Student: The target is SH3 domain-binding glutamic acid-rich-like protein 3 from teleost fish, possibly just one domain of it: MAILRHFPLKQQQSQIFSFLDSKKIKYQAVDITQGPSGKEEMRKKAGNPTALPPQIFNGDKYCGDFSAFYEAVEAGKGEAFFKL

The starting design is a 94-residue minibinder: SNFAAFLKKNNGKGLFIAVEPDPLAGMDPELYDKFAASRFAIIKEVERYGLSKEETIKKLRKVYEKKKKEGSKEDAEKLEKYYKEMVSDIENDQ

Modelled complex:
């Protein structure tokens, strides 16, 4: 748990991508830095005004952030985390 | 691409991740999968066993050195840049 919070943003995103790719689960990565409102829309959709990428969504459902993803994978519930 | 425009255009359907750009984008998917899986295993070891920065870098180096030989020159260059960024971030992390 503690070391995951020390890994930079790029590694967190790559870990999520790697998991999804290894399970052949389709997803889209959406760059929030393109345009002025991307971060604000992400935070609104996550319901957290201080949220930082990566943030995972399935339609209108909020799946969680990297910490939540990592905990789900540790518990053997990584696929369920994405609310497929 | 614009996150707000994405939500409006696609009605936010399906699995998506709000991100900042990944330097490994455009890499051969098979090589990316193998590298990503190996890196994920190292991260789990770090969390489970509390590996030091030095031990973590050593394990990452082994994976990087092995995977750079399996790819094109372009993909090896992407891996090298990413590996150096990971090492720098790990060493500068409190």
């Amino acid at each position: 748990m503690a070391i995951l919070r020390h890994f930079p943003l790029k590694q967190q995103q790559s870990q999520i991508f790697s998991f999804l790719d290894s399970k052949k689960i389709k997803y889209q990565a959406v760059d929030i830095t393109q345009g002025p409102s991307g971060k604000e829309e992400m935070r609104k959709k996550a319901g957290n005004p201080t949220a930082l990428p990566p943030q995972i969504f399935n339609g209108d459902k909020y799946c969680g952030d990297f910490s939540a993803f990592y905990e789900a994978v540790e518990a053997g519930k990584g696929e369920a985390f994405f609310k497929l | 691409s614009n996150f707000a425009a994405f939500l409006k255009k696609n009605n936010g359907k399906g699995l998506f991740i709000a991100v900042e750009p990944d330097p490994l984008a455009g890499m051969d998917p098979e090589l990316y999968d193998k590298f990503a899986a190996s890196r994920f295993a190292i991260i789990k070891e770090v969390e489970r066993y509390g590996l030091s920065k030095e031990e973590t870098i050593k394990k990452l180096r082994k994976v990087y050195e092995k995977k750079k030989k399996e790819g094109s020159k372009e993909d090896a260059e992407k891996l090298e840049k990413y590996y150096k960024e990971m090492v720098s971030d790990i060493e500068n992390d409190q």

How does it sit on the target?

Tutor: Every structure and effect here is computed, coming from a model's assessment of a predicted interface rather than from measurement. The binder's strand, L15 to V19, makes backbone hydrogen bonds with two target strands, around Q28 and F57. Binder F3, in the first helix, lies against target V30, I32, G38, E41 and M42, while binder I43, in the second, meets target L4 and F7. This design is our reference until a candidate betters it.

Student: What happens with F6E/E20R? Binder F6 touches target Q28 and V30, and loop residue E20 touches target L9, Q13, T33 and P53.

Tutor: Predicted binding is essentially unchanged, so the reference stays. E6 keeps only target V30, while R20 keeps the glutamate's contacts, including a backbone hydrogen bond to target Q13. A negative charge at position 20 seems unnecessary.

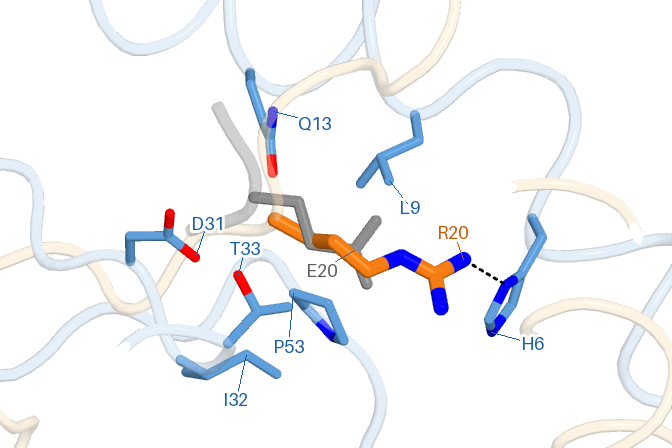
E20R near target L9, Q13 and P53, with the old side chain gray, the new one orange and target residues blue. Only one of the repeated predictions is pictured each time, with dashes for its possible hydrogen bonds; some don't hold up in repeat predictions, and the text doesn't count them.

Student: And R39Q? That arginine, in the second helix, has no consistent target contact.

Tutor: The modelled interaction gets much stronger, and this becomes the reference. Q39 rests against target P8, and the binder's strand adds contacts with target I16, D31 and N58. A shorter, neutral side chain may fit this spot more easily.

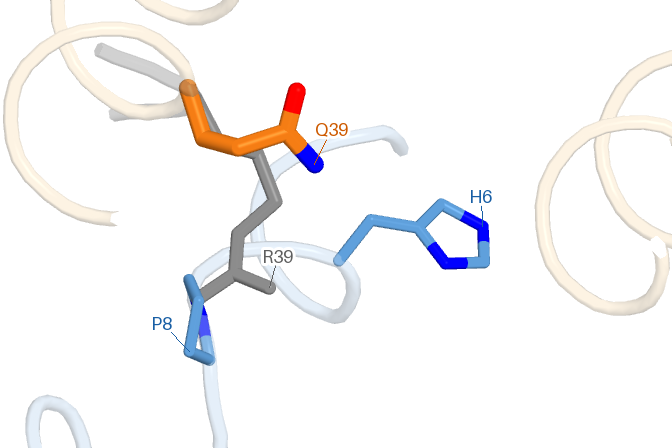
R39Q near target H6 and P8, with the old binder overlaid on the new pose.

Student: What about F40W/D93E? Binder F40 touches target F7 and Y70, and D93, in the tail, grazes target M1 and A2.

Tutor: This candidate is predicted to bind better, and both mutations carry forward. W40 additionally reaches target Q15 and F66. E93 settles against target M1 and A2, hydrogen bonding to the latter's backbone. Extra reach could help at either position, but this pair cannot separate them.

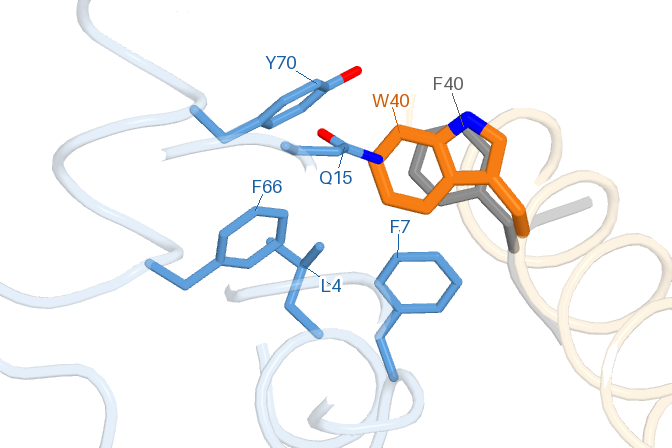
F40W among target F7, Q15, F66 and Y70.

Student: How does F3N/L60R fare? F3 covers the target patch around V30 and M42, and L60, in the third helix, touches target I3.

Tutor: Predicted binding is greatly reduced, so neither is kept. N3 leaves that patch for target Q34, and R60 only brushes target H6. Both mutations give up hydrophobic contact, so either could be responsible.

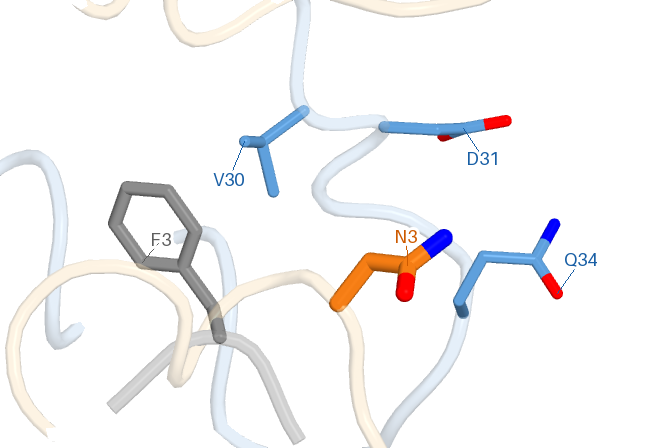
F3N near target V30, D31 and Q34, with the old binder overlaid on the new pose.

Student: And E47M, in the second helix? E47 touches target M1 and hydrogen bonds to target Y70.

Tutor: It is predicted to be highly advantageous and joins the reference. M47 lies against target I3 and L4 instead, while binder V46 gains target I3 and binder I90 gains target H6. Covering these nonpolar side chains is probably worth more than the lost hydrogen bond.

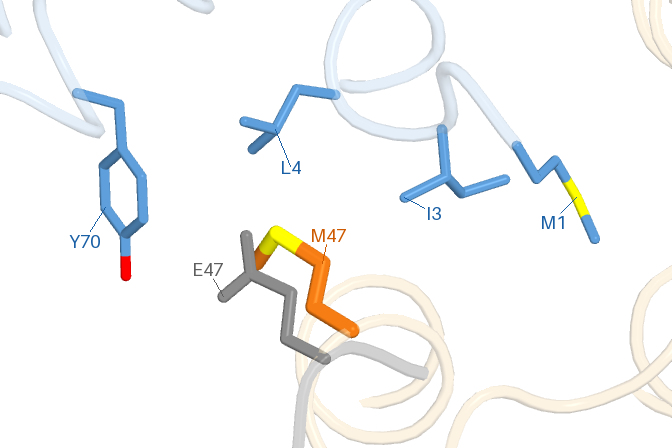
E47M among target M1, I3, L4 and Y70.

Student: What does F3L/A25D do? F3 now contacts target V30, I32, E41 and M42, and loop residue A25 grazes target K10.

Tutor: The modelled interaction gets much weaker, and the reference stands. Binder L3 loses target I32, while D25 still only grazes target K10. Leucine may fill the patch less well than a ring, though the aspartate could also contribute.

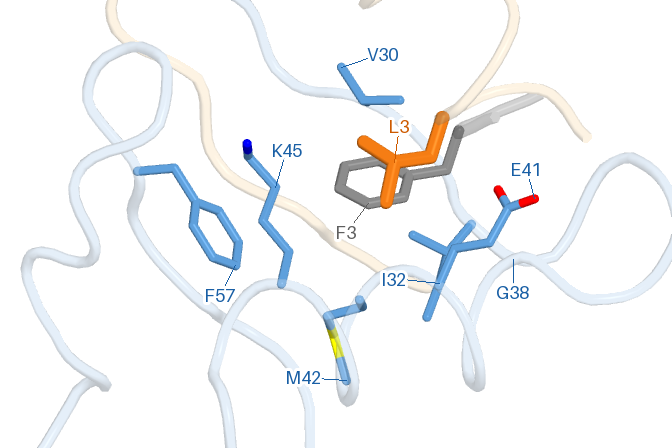
F3L beside target V30, I32, E41 and M42.

Student: What about the reversal E93D? E93 touches target M1 and bonds to the backbone of target A2.

Tutor: It is predicted to be tolerated, with no gain, so E93 stays. D93 retains only target M1. That hydrogen bond appears dispensable, which hints that F40W supplied the earlier pair's benefit.

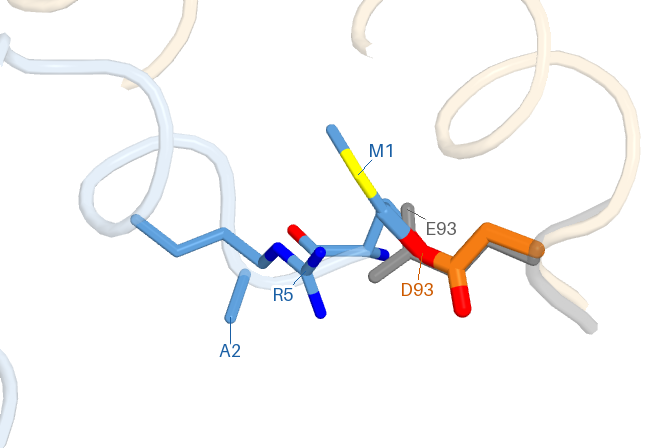
E93D near target M1, A2 and R5.

Student: And E20N? E20 lies against target L9 and P53, with its backbone bonded to target Q13.

Tutor: This candidate is predicted to bind far worse and is dropped. N20 trades target L9 for T33, and binder D22 loses its hydrogen bond to that leucine's backbone. Since arginine was tolerated alongside F6E, length may matter more here than charge.

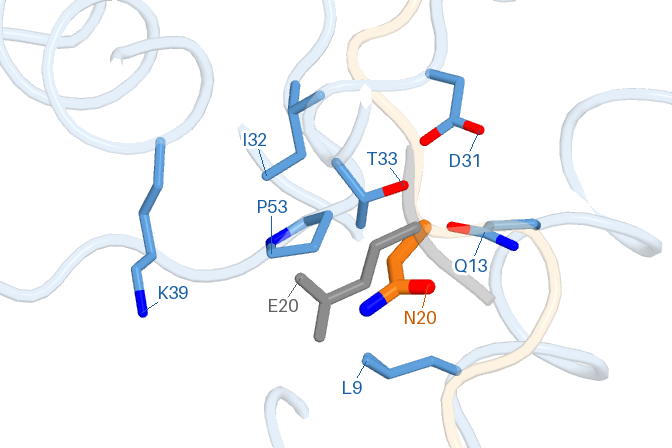
E20N among target L9, Q13, T33 and P53.

Student: What happens with V19I? This strand valine touches target Q13, F17, A29 and D31.

Tutor: Predicted binding is sharply reduced, so valine remains. I19 keeps the same partners and backbone bonds, but binder I17 loses target I16, and binder V46 and M47 lose target I3. Perhaps the extra carbon crowds a snug site and shifts the binder.

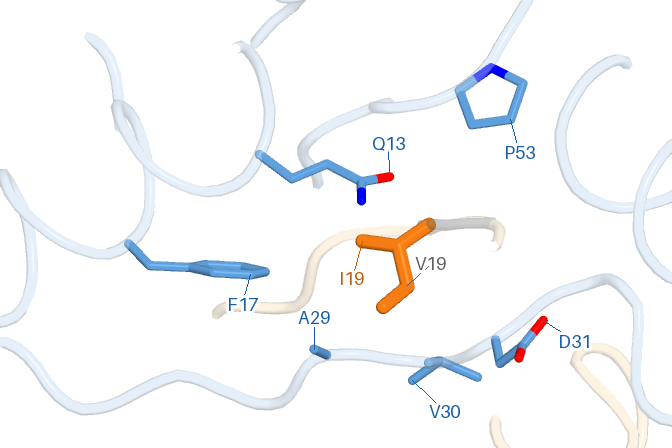
V19I among target Q13, F17, A29 and D31.

Student: How about F6A? That ring in the first helix rests on target Q28 and V30.

Tutor: The modelled interaction holds about steady, and the reference is unchanged. A6 still touches target V30. As glutamate was also tolerated here, the ring probably contributes little.

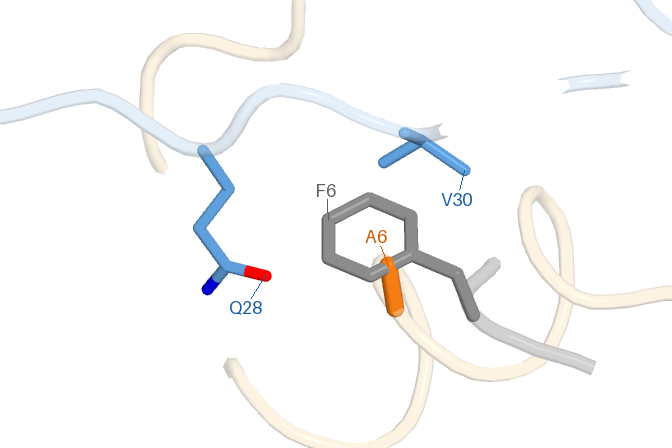
F6A beside target Q28 and V30.

Student: And Y32H, in the second helix? Y32 spans target P8, K10 and Q11.

Tutor: It is predicted to be very damaging and is discarded. H32 keeps target K10 and hydrogen bonds to target Q11, but loses the proline. Binder E20 and D22 also lose target L9. The larger ring likely supports packing along this stretch in a way the new bond cannot replace.

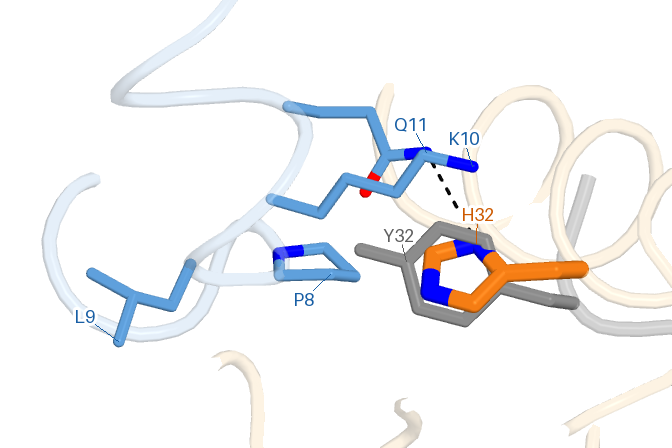
Y32H beside target P8, L9, K10 and Q11.

Student: What about V19I/K44R? V19 sits by target F17 and A29, while K44, in the second helix, has no lasting target contact.

Tutor: The pair is predicted to bind much worse, and neither carries forward. R44 just brushes target Y70. I19 keeps its partners, but binder V46 and M47 again lose target I3. Given its effect alone, V19I probably suffices to explain this.

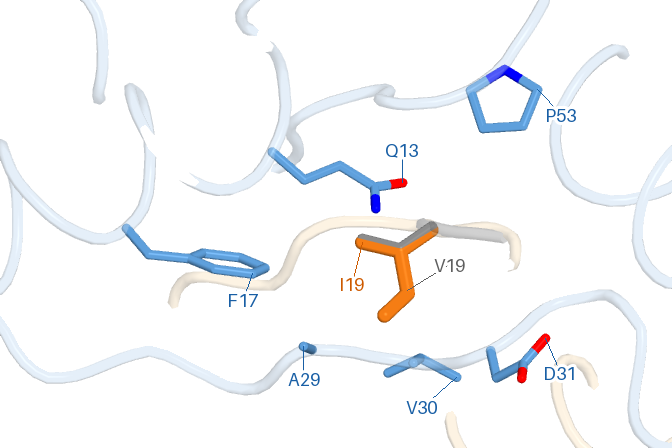
V19I, from V19I/K44R, near target Q13, F17 and A29.

Student: What does W40M do? W40 now touches target L4, F7 and Y70.

Tutor: Predicted binding is about the same, so tryptophan stays. M40 contacts target F7 and Q11. An aromatic ring is apparently optional, and the contacts do not clearly explain why methionine matches tryptophan when phenylalanine seemed poorer.

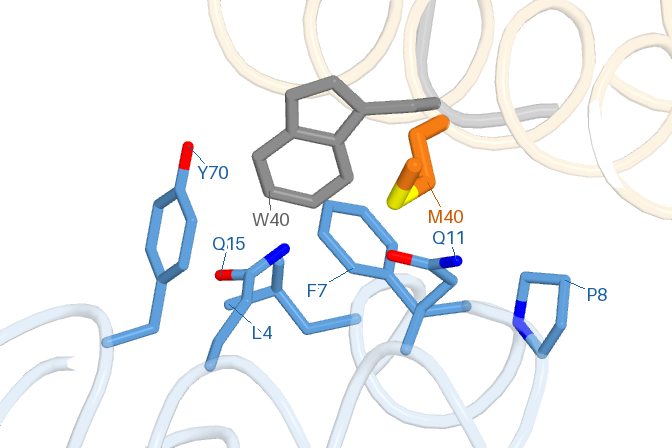
W40M among target L4, F7, Q11 and Y70.

Student: And K13M/A36V? Loop residue K13 grazes target G59, and A36, in the second helix, meets target P8 and Q11.

Tutor: The modelled interaction gets weaker, so both are left behind. M13 still hardly reaches the target. V36 adds target F7, while binder Y32 loses target Q11. Valine may crowd its neighbour or suit the helix less well, but K13M cannot be excluded.

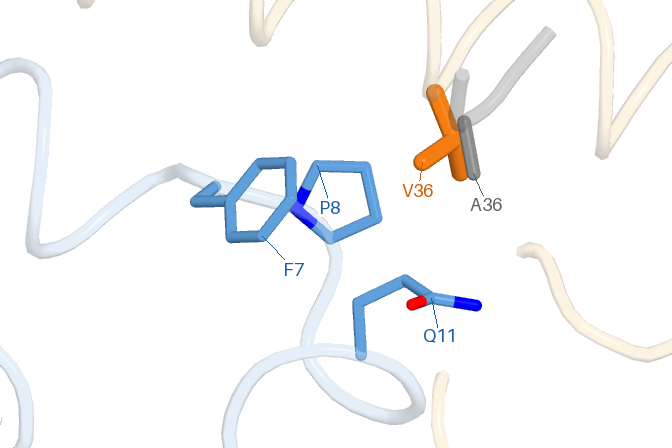
A36V beside target F7, P8 and Q11.

Student: How does F3M fare? This is the ring against target V30, I32, E41 and M42.

Tutor: Predicted binding is reduced by a wide margin, so F3 stays. M3 touches the same residues, but binder L7 and F16 lose target K45. With position 3 changed alone, it seems that a flexible hydrophobic chain cannot substitute for the ring's flat, rigid shape.

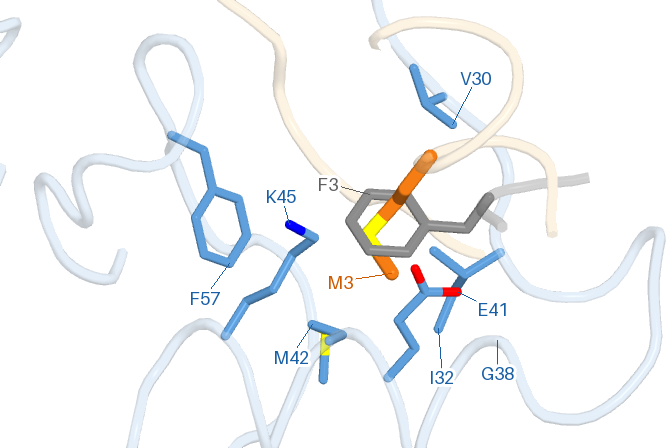
F3M among target V30, I32, M42 and K45.

Student: What about the reversal Q39R? Q39 now touches target P8 and hydrogen bonds to the backbone of target H6.

Tutor: The modelled interaction gets far weaker, and glutamine is retained. R39 makes both contacts too, so they do not explain the difference. Binder F35 loses target P8 and binder Y32 loses target Q11, suggesting that arginine's bulk or charge unsettles the helix's fit.

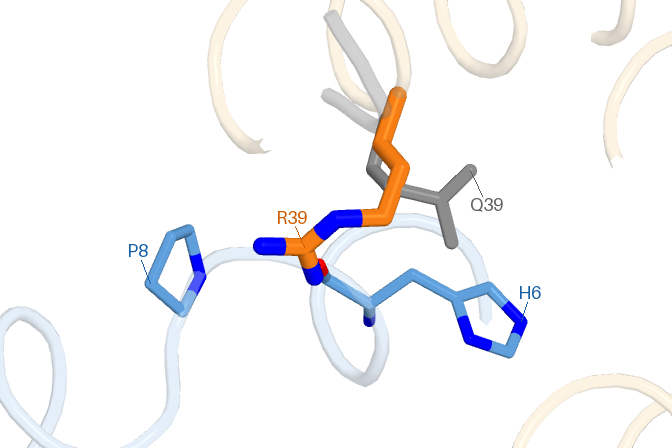
Q39R near target H6 and P8, with the old binder overlaid on the new pose.

Student: And M86N? M86, in the fourth helix, leans on target H6.

Tutor: It is predicted to be strongly damaging, so methionine remains. N86 hydrogen bonds to that histidine instead of packing against it. Nonpolar cover for the ring may matter more, and asparagine is also generally less favorable in helices.

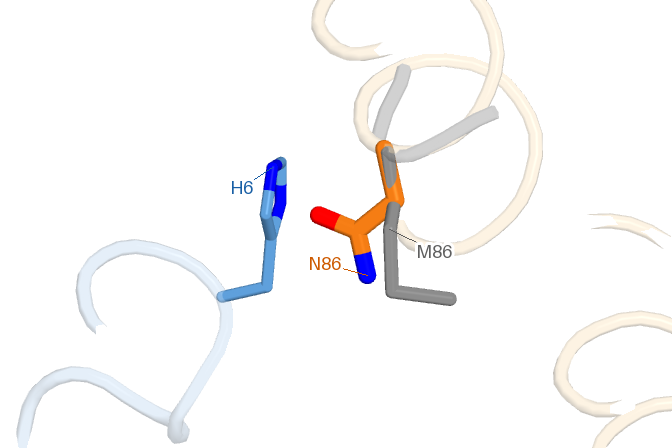
M86N beside target H6.

Student: What happens with L15V? This strand leucine touches target L20, Y27, N58 and F82.

Tutor: Predicted binding is effectively unchanged, and the reference keeps leucine. V15 preserves those contacts and the backbone pairing with target Q28. Valine suits strands and seems large enough for this site.

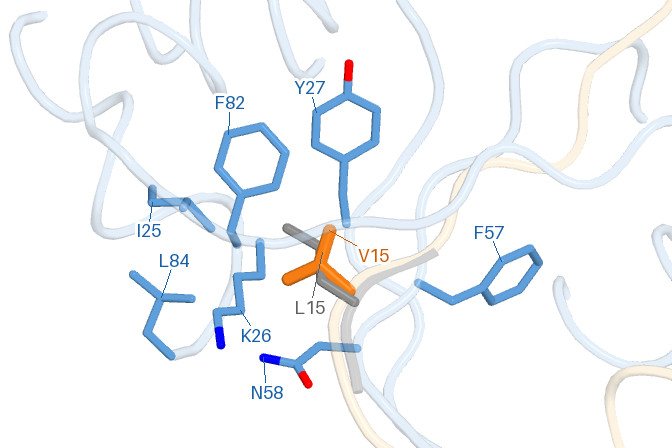
L15V among target Y27, N58 and F82.

Student: Which design comes out best overall?

Tutor: The one carrying R39Q/F40W/E47M/D93E. It is predicted to bind far better than the start, with a confidently modelled interface.

Its sequence is: SNFAAFLKKNNGKGLFIAVEPDPLAGMDPELYDKFAASQWAIIKEVMRYGLSKEETIKKLRKVYEKKKKEGSKEDAEKLEKYYKEMVSDIENEQ

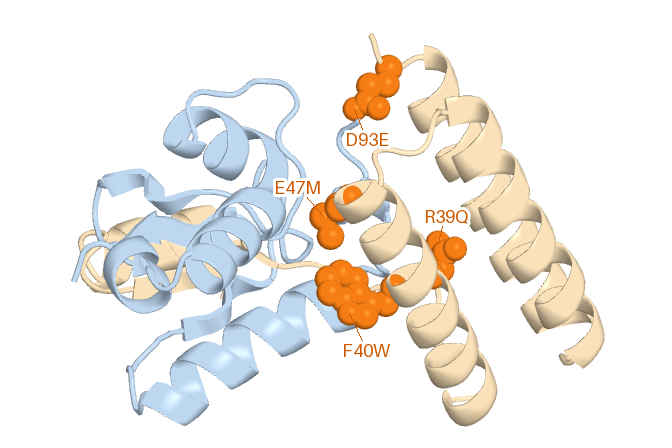
The final complex, with the target pale blue, the binder pale orange and the side chains of R39Q/F40W/E47M/D93E as orange spheres.

Student: So what does this target want from a binder?

Tutor: The predictions favor a strand paired with the target's own strands, supported by closely fitting helices. On the binder, they favor phenylalanine at 3 against target V30 and M42, valine at 19 beside target F17, and a side chain at 20 long enough to reach target L9.

Along the target's N-terminal stretch, they favor binder tyrosine at 32 and glutamine at 39 around target P8, methionine at 47 against target I3 and L4, and methionine at 86 on target H6. Tryptophan or methionine serves at binder position 40, and alanine may be safer than valine at 36. Binder positions 6, 15 and 93 accept smaller residues.

The predictions argue against arginine at 39, glutamate at 47, added bulk at 19, and replacing the rings at 3 or 32. They also discourage trading nonpolar packing for a hydrogen bond: at binder positions 32, 47 and 86, the residue offering more hydrophobic contact is predicted to bind better.